# Binder designs against the general stress protein of Mitsuaria sp. 7

Target sequence: MDSINRQQPEINRADLSGEDAIERVRSAVKKNQTCFFCTGVSTGGSQATRPMGALQVDDAGTLWFMSASDSHKNAEIAQNPLVWLFFQASEHSGFVTLHGRATVSRDQARIEELWSPLMKTWFTEGKDDPRITTIAVTPMSGYYWDNKHGDIVAGAKMAIGAAIGKTLDDSIEGDLRF

Starting binder sequence: DDDDDEDSASSPRFRRGLARQIRRFAELNGVTPSEEEIEEMFAEASRRGKSSGGFMAALIQLLLEFIEKKRAAQ

Co-folded model of the target and the binder:
Amino acid sequence: MDSINRQQPEINRADLSGEDAIERVRSAVKKNQTCFFCTGVSTGGSQATRPMGALQVDDAGTLWFMSASDSHKNAEIAQNPLVWLFFQASEHSGFVTLHGRATVSRDQARIEELWSPLMKTWFTEGKDDPRITTIAVTPMSGYYWDNKHGDIVAGAKMAIGAAIGKTLDDSIEGDLRF
Amino acid sequence: DDDDDEDSASSPRFRRGLARQIRRFAELNGVTPSEEEIEEMFAEASRRGKSSGGFMAALIQLLLEFIEKKRAAQ
């Protein structure tokens, strides 16, 4: 039934900026901490991408990761700090992608703030392990898509949709600007 | 059959939204994939992965390879 090219109402798109964009990122990370972390250069002969867990999205919107000092990703960031992060924000649909600038550091206070005992699997000397670094990713831009526009729409927003013209689906998408 | 969607990676809505993101990401890197090129990436990513985690990893790798190949041809 969808063979006819049909214009959708613009209410299926909401570009977000500032705190609204940060909150969208925070929400995505709360649903699934794991992202695909992509560096812009490779030190191993192939394009570098790997799964990584975002440990925190702080009040400024910075995403924090932990990484081994001798890893390929740390060397790749040193050459080109621009990274891409892909989060799948929900089990069935929804994603957030971010283009950001990565900074590697060894601030012990930050390491202890982010530390979890489960990390001993990778850092066997604990939070004092000399290989620990943090990666701070400052987001510059991004995009989101969420099949759950309708968490709000399937309830009270169905009445609003009827009053102002309905969306024809319950997705929402847009740019993220920081 | 066609609407039996047990995997969100095969959902038409999910695929459409992700295709927009793939195109935008490629454009930020100086290339513009055609609709058919994006469909080929999805098809190959599906063959490589059975879970959404496996599908996404494969798709990202295919996208990065596509960008490198297109840049080299320029």

All structures and binding outcomes here are computed predictions, not measurements.

## 1. Positions 25 and 64

The swaps are F to Y at position 25, in binder helix 1, and L to T at position 64, in helix 3. F25 rests on target W84, while L64 has no steady partner.

Predicted affinity is about unchanged, so the starting design remains the running best. In a shifted pose, Y25 adds target C38 and a hydrogen bond to the T39 backbone, and T64 grazes A48 and T49, with no net benefit.

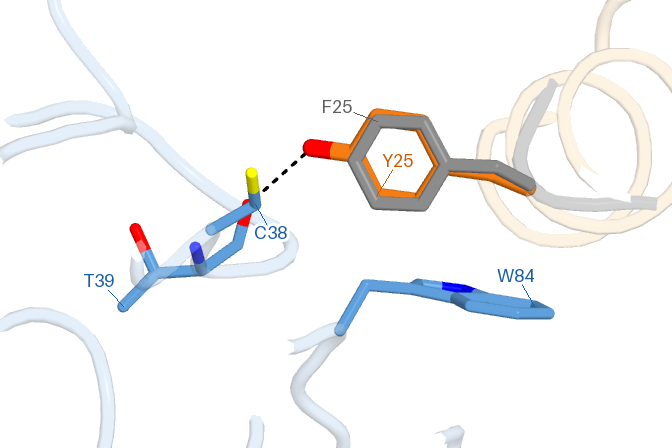
F to Y at position 25 near target C38, T39 and W84, with the old binder overlaid on the new pose (old side chain gray, new orange, target blue). The close-ups each come from a single predicted structure, whose polar contacts are dashed; the description keeps to bonds found in a majority of the models.

## 2. Positions 17 and 28

Helix 1 takes G to A at position 17 and L to F at position 28. G17 only brushes target F95 and W145; L28 makes no lasting contact.

Predicted affinity increases greatly, and this becomes the running best. A17 sits against target W145, F28 reaches L82 and H99, and the pose shifts, giving binder R13 new polar contacts. Alanine may both steady the helix and fill a small gap, though either swap could drive the gain.

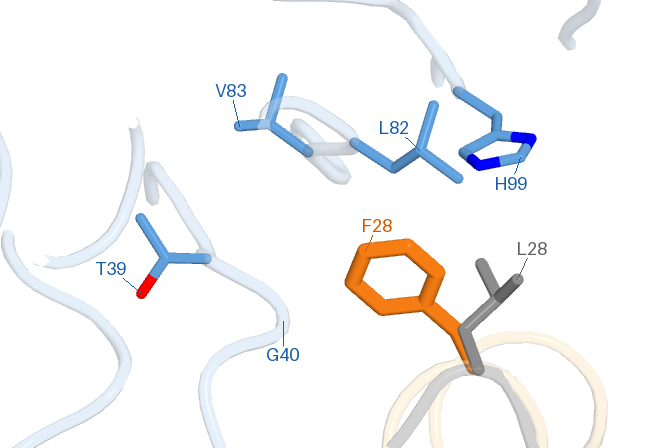
L to F at position 28 near target L82 and H99, with the old binder overlaid on the new pose.

## 3. Positions 20 and 21

This design makes R to I at position 20 and Q to L at position 21, in helix 1. R20, though near the target's like-charged R13, hydrogen-bonds to its Y143 and forms a salt bridge with E173. Q21 lies against target F95 and Y143.

Predicted affinity decreases sharply, and both swaps are dropped. I20 touches target Y143, and L21 meets F86, F95 and T97. The hydrophobic contacts apparently cannot replace the lost polar ones, and binder R13 also leaves target N12 and W145.

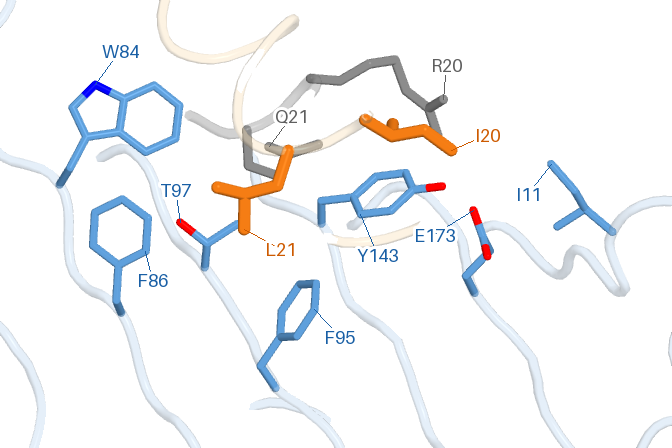
R to I at position 20 and Q to L at position 21, near target F95, Y143 and E173.

## 4. Position 17

The only swap is A to L at position 17, where the helix 1 alanine meets target W145.

A large decrease in predicted affinity follows, and alanine stays. No reliable pose emerges, which suggests that leucine is too bulky where the helix approaches the target's aromatic rings.

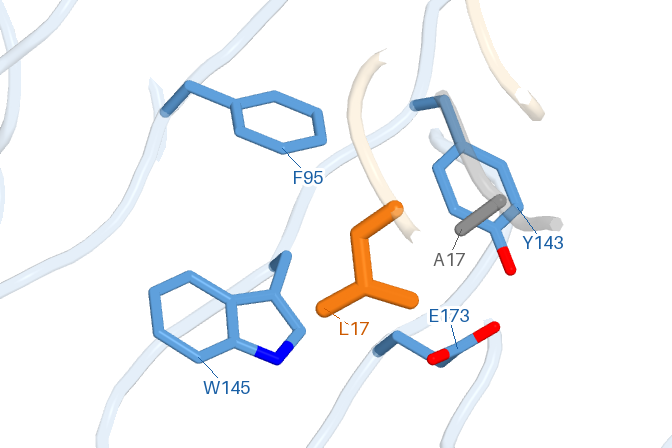
A to L at position 17, near target F95, Y143 and W145.

## 5. Position 13

Helix 1 takes R to I at position 13. The arginine forms salt bridges with target D169 and E173, hydrogen-bonds to the N12 and S171 backbones, and leans on N12 and W145.

Predicted affinity decreases steeply, with no dependable pose, so arginine is kept. Isoleucine has neither charge nor side-chain hydrogen-bond donors, so the swap probably removes an anchor.

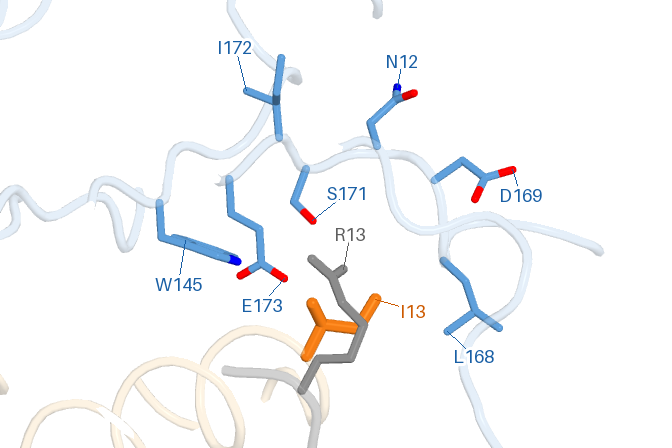
R to I at position 13, near target N12, D169, S171 and E173.

## 6. Positions 6, 21 and 25

The swaps are E to P at position 6, in the N-terminal loop, and Q to H at position 21 and F to Y at position 25, in helix 1. E6 has no regular partner, Q21 touches target F95 and Y143, and F25 touches W84.

Predicted affinity decreases, leaving the running best unchanged. H21 gains a hydrogen bond to target T97, Y25 stays on W84, and P6 skims E91 and H92. The pose shifts and binder R13 loses target N12, W145 and E173, which may outweigh the new bond.

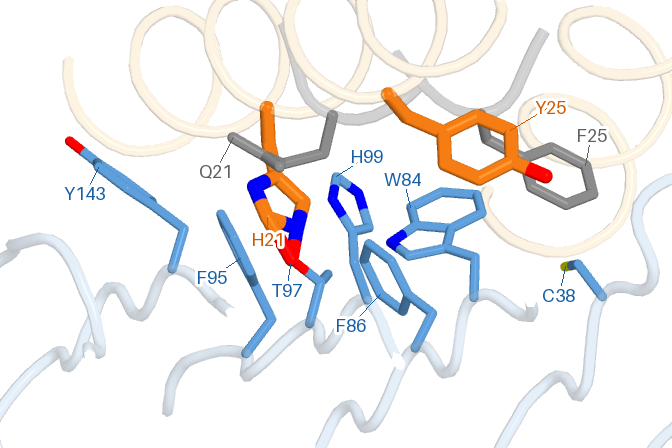
Q to H at position 21 and F to Y at position 25, near target W84, F95 and T97.

## 7. Positions 2, 53 and 71

This design combines D to Q at position 2, in the loop, with G to Y at position 53 and R to D at position 71, in helix 3. Only R71 has a steady contact, a hydrogen bond to the target's V41 backbone.

Predicted affinity decreases heavily, and nothing is kept. Without a credible pose the cause is unclear, though aspartate cannot donate the bond that arginine makes.

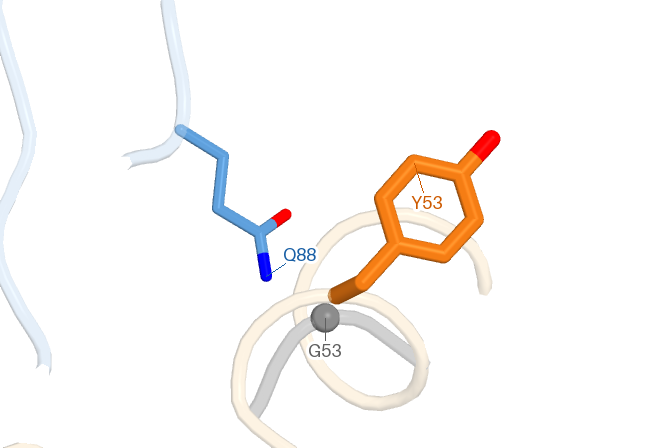
G to Y at position 53, near target Q88.

## 8. Position 53

The swap is G to W at position 53, a helix 3 site without steady target contact.

Predicted affinity increases, giving a new running best. W53 covers target T34 and F36, and as the pose shifts, binder M56 reaches F36 and L64 reaches A48. The indole probably buries exposed strand surface. Design 7's result may therefore stem from its other swaps, or from tyrosine fitting differently.

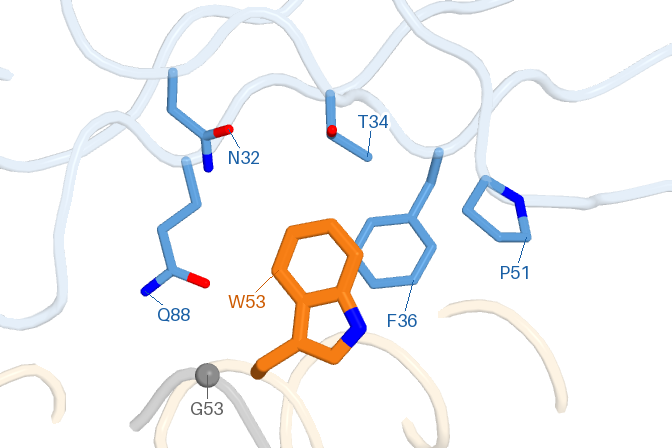
G to W at position 53, near target T34, F36 and P51.

## 9. Positions 14 and 57

Helix 1 takes F to S at position 14, and helix 3 takes A to W at position 57. F14 lies on target F95 and W145, and A57 on F36.

The result is a large decrease in predicted affinity, and the design is set aside. W57 spreads over target F36, T49, R50 and P51, but S14 retains only W145, and in the shifted pose binder R13 loses W145 and E173. Losing the ring at position 14 may loosen helix 1.

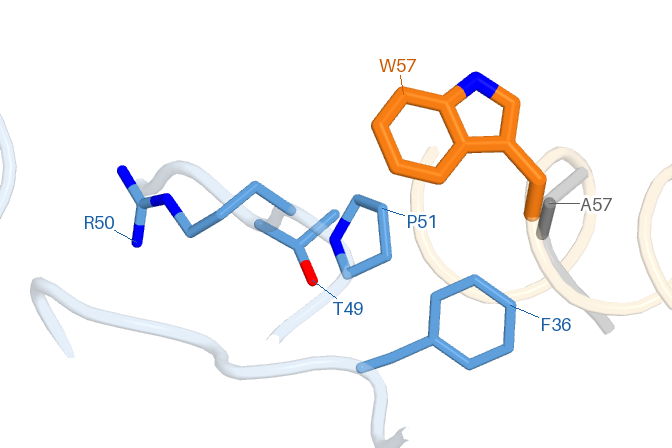
A to W at position 57, near target F36, T49, R50 and P51.

## 10. Positions 2, 7 and 17

The loop takes D to H at position 2 and D to Q at position 7, and helix 1 takes A to R at position 17. D2 has no steady partner, D7 hydrogen-bonds to target N147 near the like-charged D151, and A17 touches W145.

Predicted affinity decreases strongly, so none carries forward. Neither new loop residue holds a contact. R17 pairs with target E173 while binder R13 loses that salt bridge, suggesting that the arginines compete.

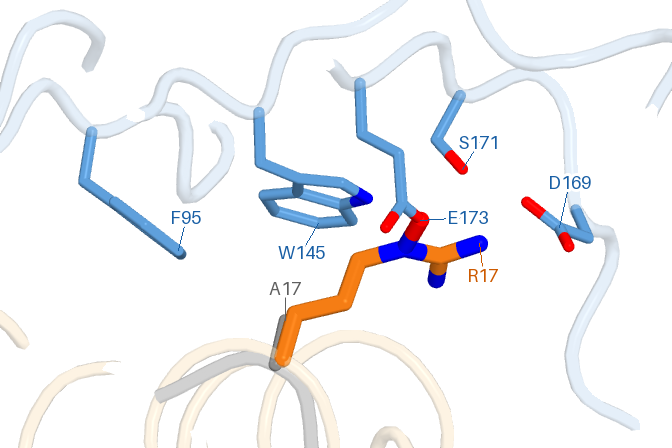
A to R at position 17, near target W145 and E173.

## 11. Positions 17 and 53

Here the swaps are A to F at position 17 and W to S at position 53. A17 contacts target W145, and W53 covers T34 and F36.

Predicted affinity decreases by a wide margin, and the running best stands. F17 meets target F95, Y143 and W145, but the pose shifts and binder R13 loses target D169. S53 hardly reaches F36. Crowding in helix 1 and lost coverage in helix 3 may both contribute.

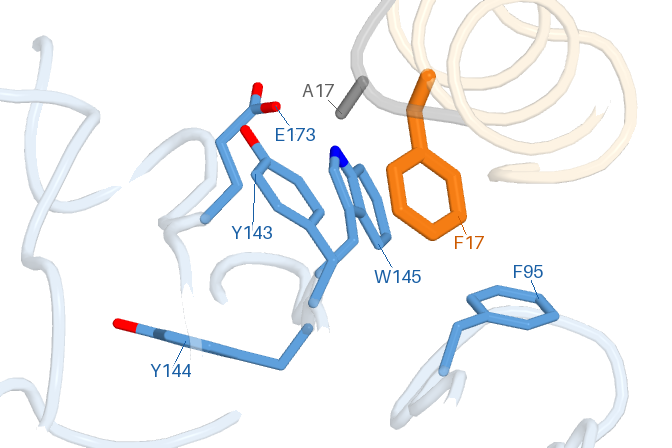
A to F at position 17, near target F95, Y143 and W145.

## 12. Positions 10, 52 and 57

This design makes S to K at position 10, in the loop, plus S to M at position 52 and A to W at position 57, in helix 3. S10 has no stable contact, S52 hydrogen-bonds to target Q88 and touches E91, and A57 meets F36.

Predicted affinity increases, and all three enter the running best. K10 remains unpaired, M52 lies against target Q88, and W57 again spans F36, T49, R50 and P51. That broad coverage plausibly helps, and it points to the position 14 swap as the liability in design 9.

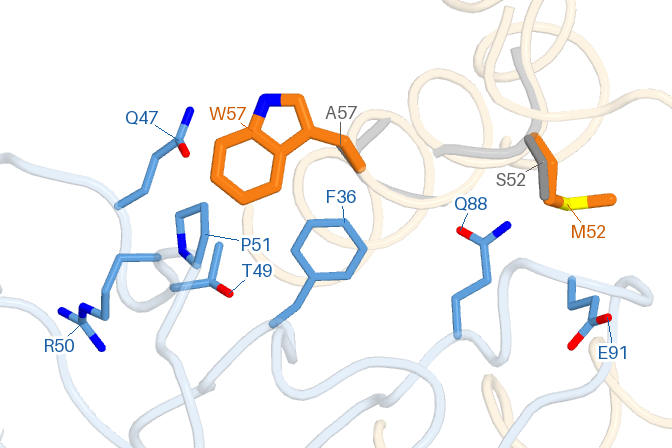
S to M at position 52 and A to W at position 57, near target F36, P51 and Q88.

## 13. Positions 14, 17 and 57

The swaps are F to L at position 14, A to L at position 17 and W to Y at position 57. F14 touches target F95 and W145, A17 touches W145, and W57 spans F36 and T49 to P51.

Predicted affinity decreases drastically, no trustworthy pose forms, and the design is dropped. L17 alone does the same in design 4, so little can be inferred about the other swaps.

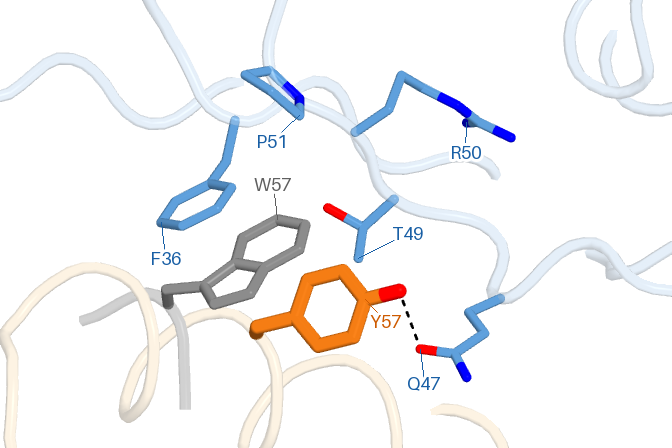
W to Y at position 57, near target F36, T49, R50 and P51.

## 14. Positions 18, 28 and 64

Helix 1 takes L to F at position 18 and F to S at position 28, while helix 3 takes L to Q at position 64. L18 contacts target F86, F28 contacts L82 and H99, and L64 contacts T49.

An increase in predicted affinity makes this the running best. F18 reaches target F86 and F95, and S28 hydrogen-bonds to W84. Q64 hydrogen-bonds to T49 and the backbones of T39, Q47 and A48. Its long amide seems suited to these polar groups, though no swap is isolated. A ring at position 28 appears dispensable.

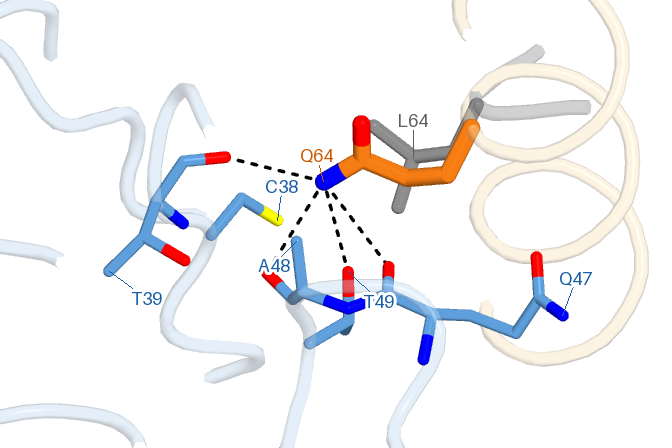
L to Q at position 64, near target T39, Q47, A48 and T49.

## 15. Position 11

The swap is S to E at position 11, a loop residue with no persistent target contact.

Predicted affinity holds about level, and serine stays. E11 only skims target W145, probably too lightly to matter.

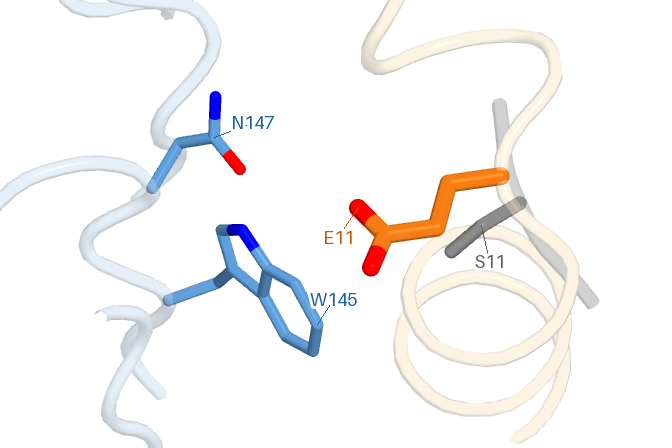
S to E at position 11, near target W145 and N147.

## 16. Positions 4, 24 and 68

This design makes D to S at position 4 (loop), R to N at position 24 (helix 1) and E to L at position 68 (helix 3). Only R24 is steadily engaged, lying on target W84 and forming a salt bridge with D175.

Predicted affinity decreases greatly, and all three are discarded. S4 stays free, N24 touches target H99, and L68 touches V41. The D175 bridge disappears, as do binder R20's bonds to target Y143 and E173, so lost polar contacts are the likely cause.

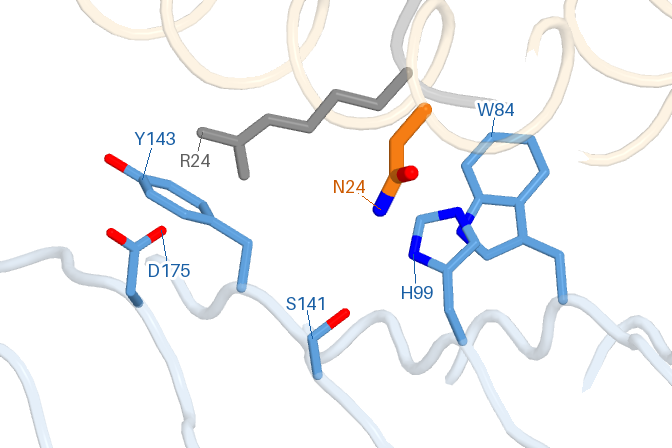
R to N at position 24, near target W84, H99 and D175.

## 17. Positions 14, 63 and 64

The swaps are F to S at position 14, with L to V at position 63 and Q to S at position 64 in helix 3. F14 covers target S93, F95 and W145, L63 has no steady partner, and Q64 bonds to T39 and Q47 to T49.

Predicted affinity decreases sharply, so the running best is unchanged. The pose shifts: V63 meets target W84, S14 just grazes F95, and S64 keeps only the T39 bond. Both serines are probably too short to do their predecessors' work.

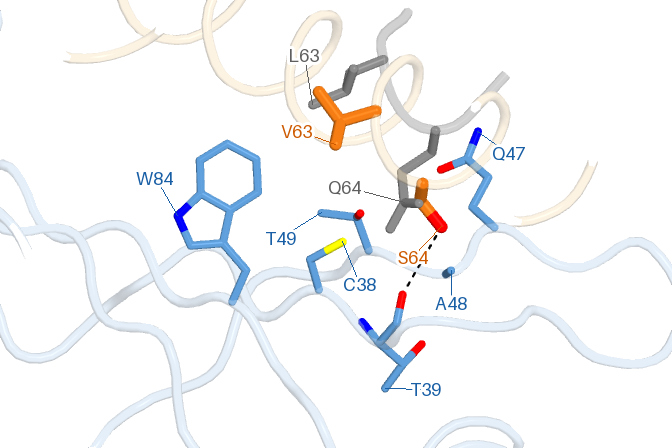
L to V at position 63 and Q to S at position 64, near target T39, T49 and W84.

## 18. Position 1

The swap is D to S at position 1, at the loop's tip, which has no steady target contact.

Predicted affinity is essentially the same, and aspartate stays. The serine also finds no partner, which likely explains the indifference.

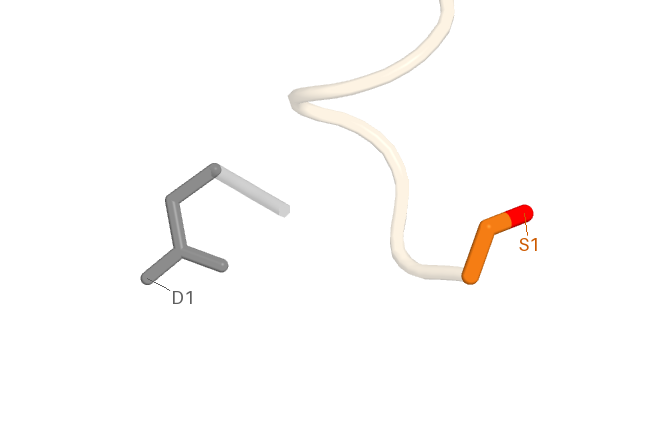
D to S at position 1, with the old binder overlaid on the new pose and no target residue close enough to draw.

## What the predictions favor

The overall best is design 14, which also carries swaps from designs 2, 8 and 12. Its predicted affinity is far above the start's, and its interface is modelled with confidence.

Final binder sequence: DDDDDEDSAKSPRFRRAFARQIRRFAESNGVTPSEEEIEEMFAEASRRGKSMWGFMWALIQLLQEFIEKKRAAQ

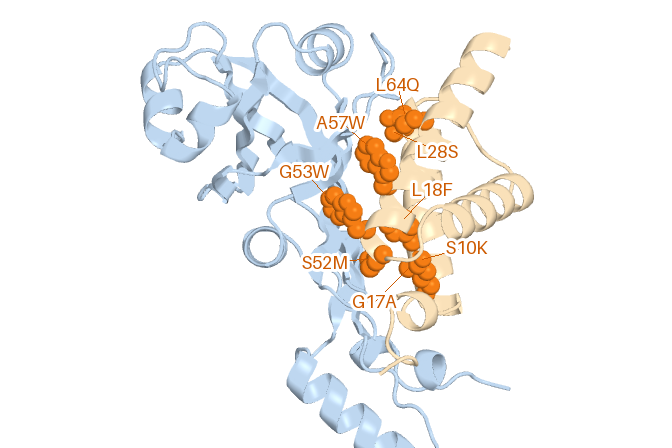
The final complex, with the target pale blue, the binder pale orange and side chains that differ from the start as orange spheres.

On binder helix 1, the predictions favor arginines facing the target's acidic residues: position 13 for D169 and E173, position 20 for E173, and position 24 for D175. Only R13 is tested alone. Aromatic binder residues at positions 14, 18 and 25 cover target W84, F86, F95 and W145, with binder Q21 alongside. Position 17 is best as alanine, apparently because space against target W145 is tight.

On helix 3, they favor large hydrophobic side chains around target F36: tryptophans at positions 53 and 57, supported by binder M56 and I60. Glutamine at position 64 suits the polar groups of target T39 and Q47 to T49. Single swaps at loop positions 1 and 11 make little difference.

The changes to avoid are enlarging binder position 17, replacing the helix 1 arginines with neutral residues, and shrinking F14, although several of these are tested only in combination. Added contacts do not reliably increase predicted affinity, especially when binder R13 loses its partners.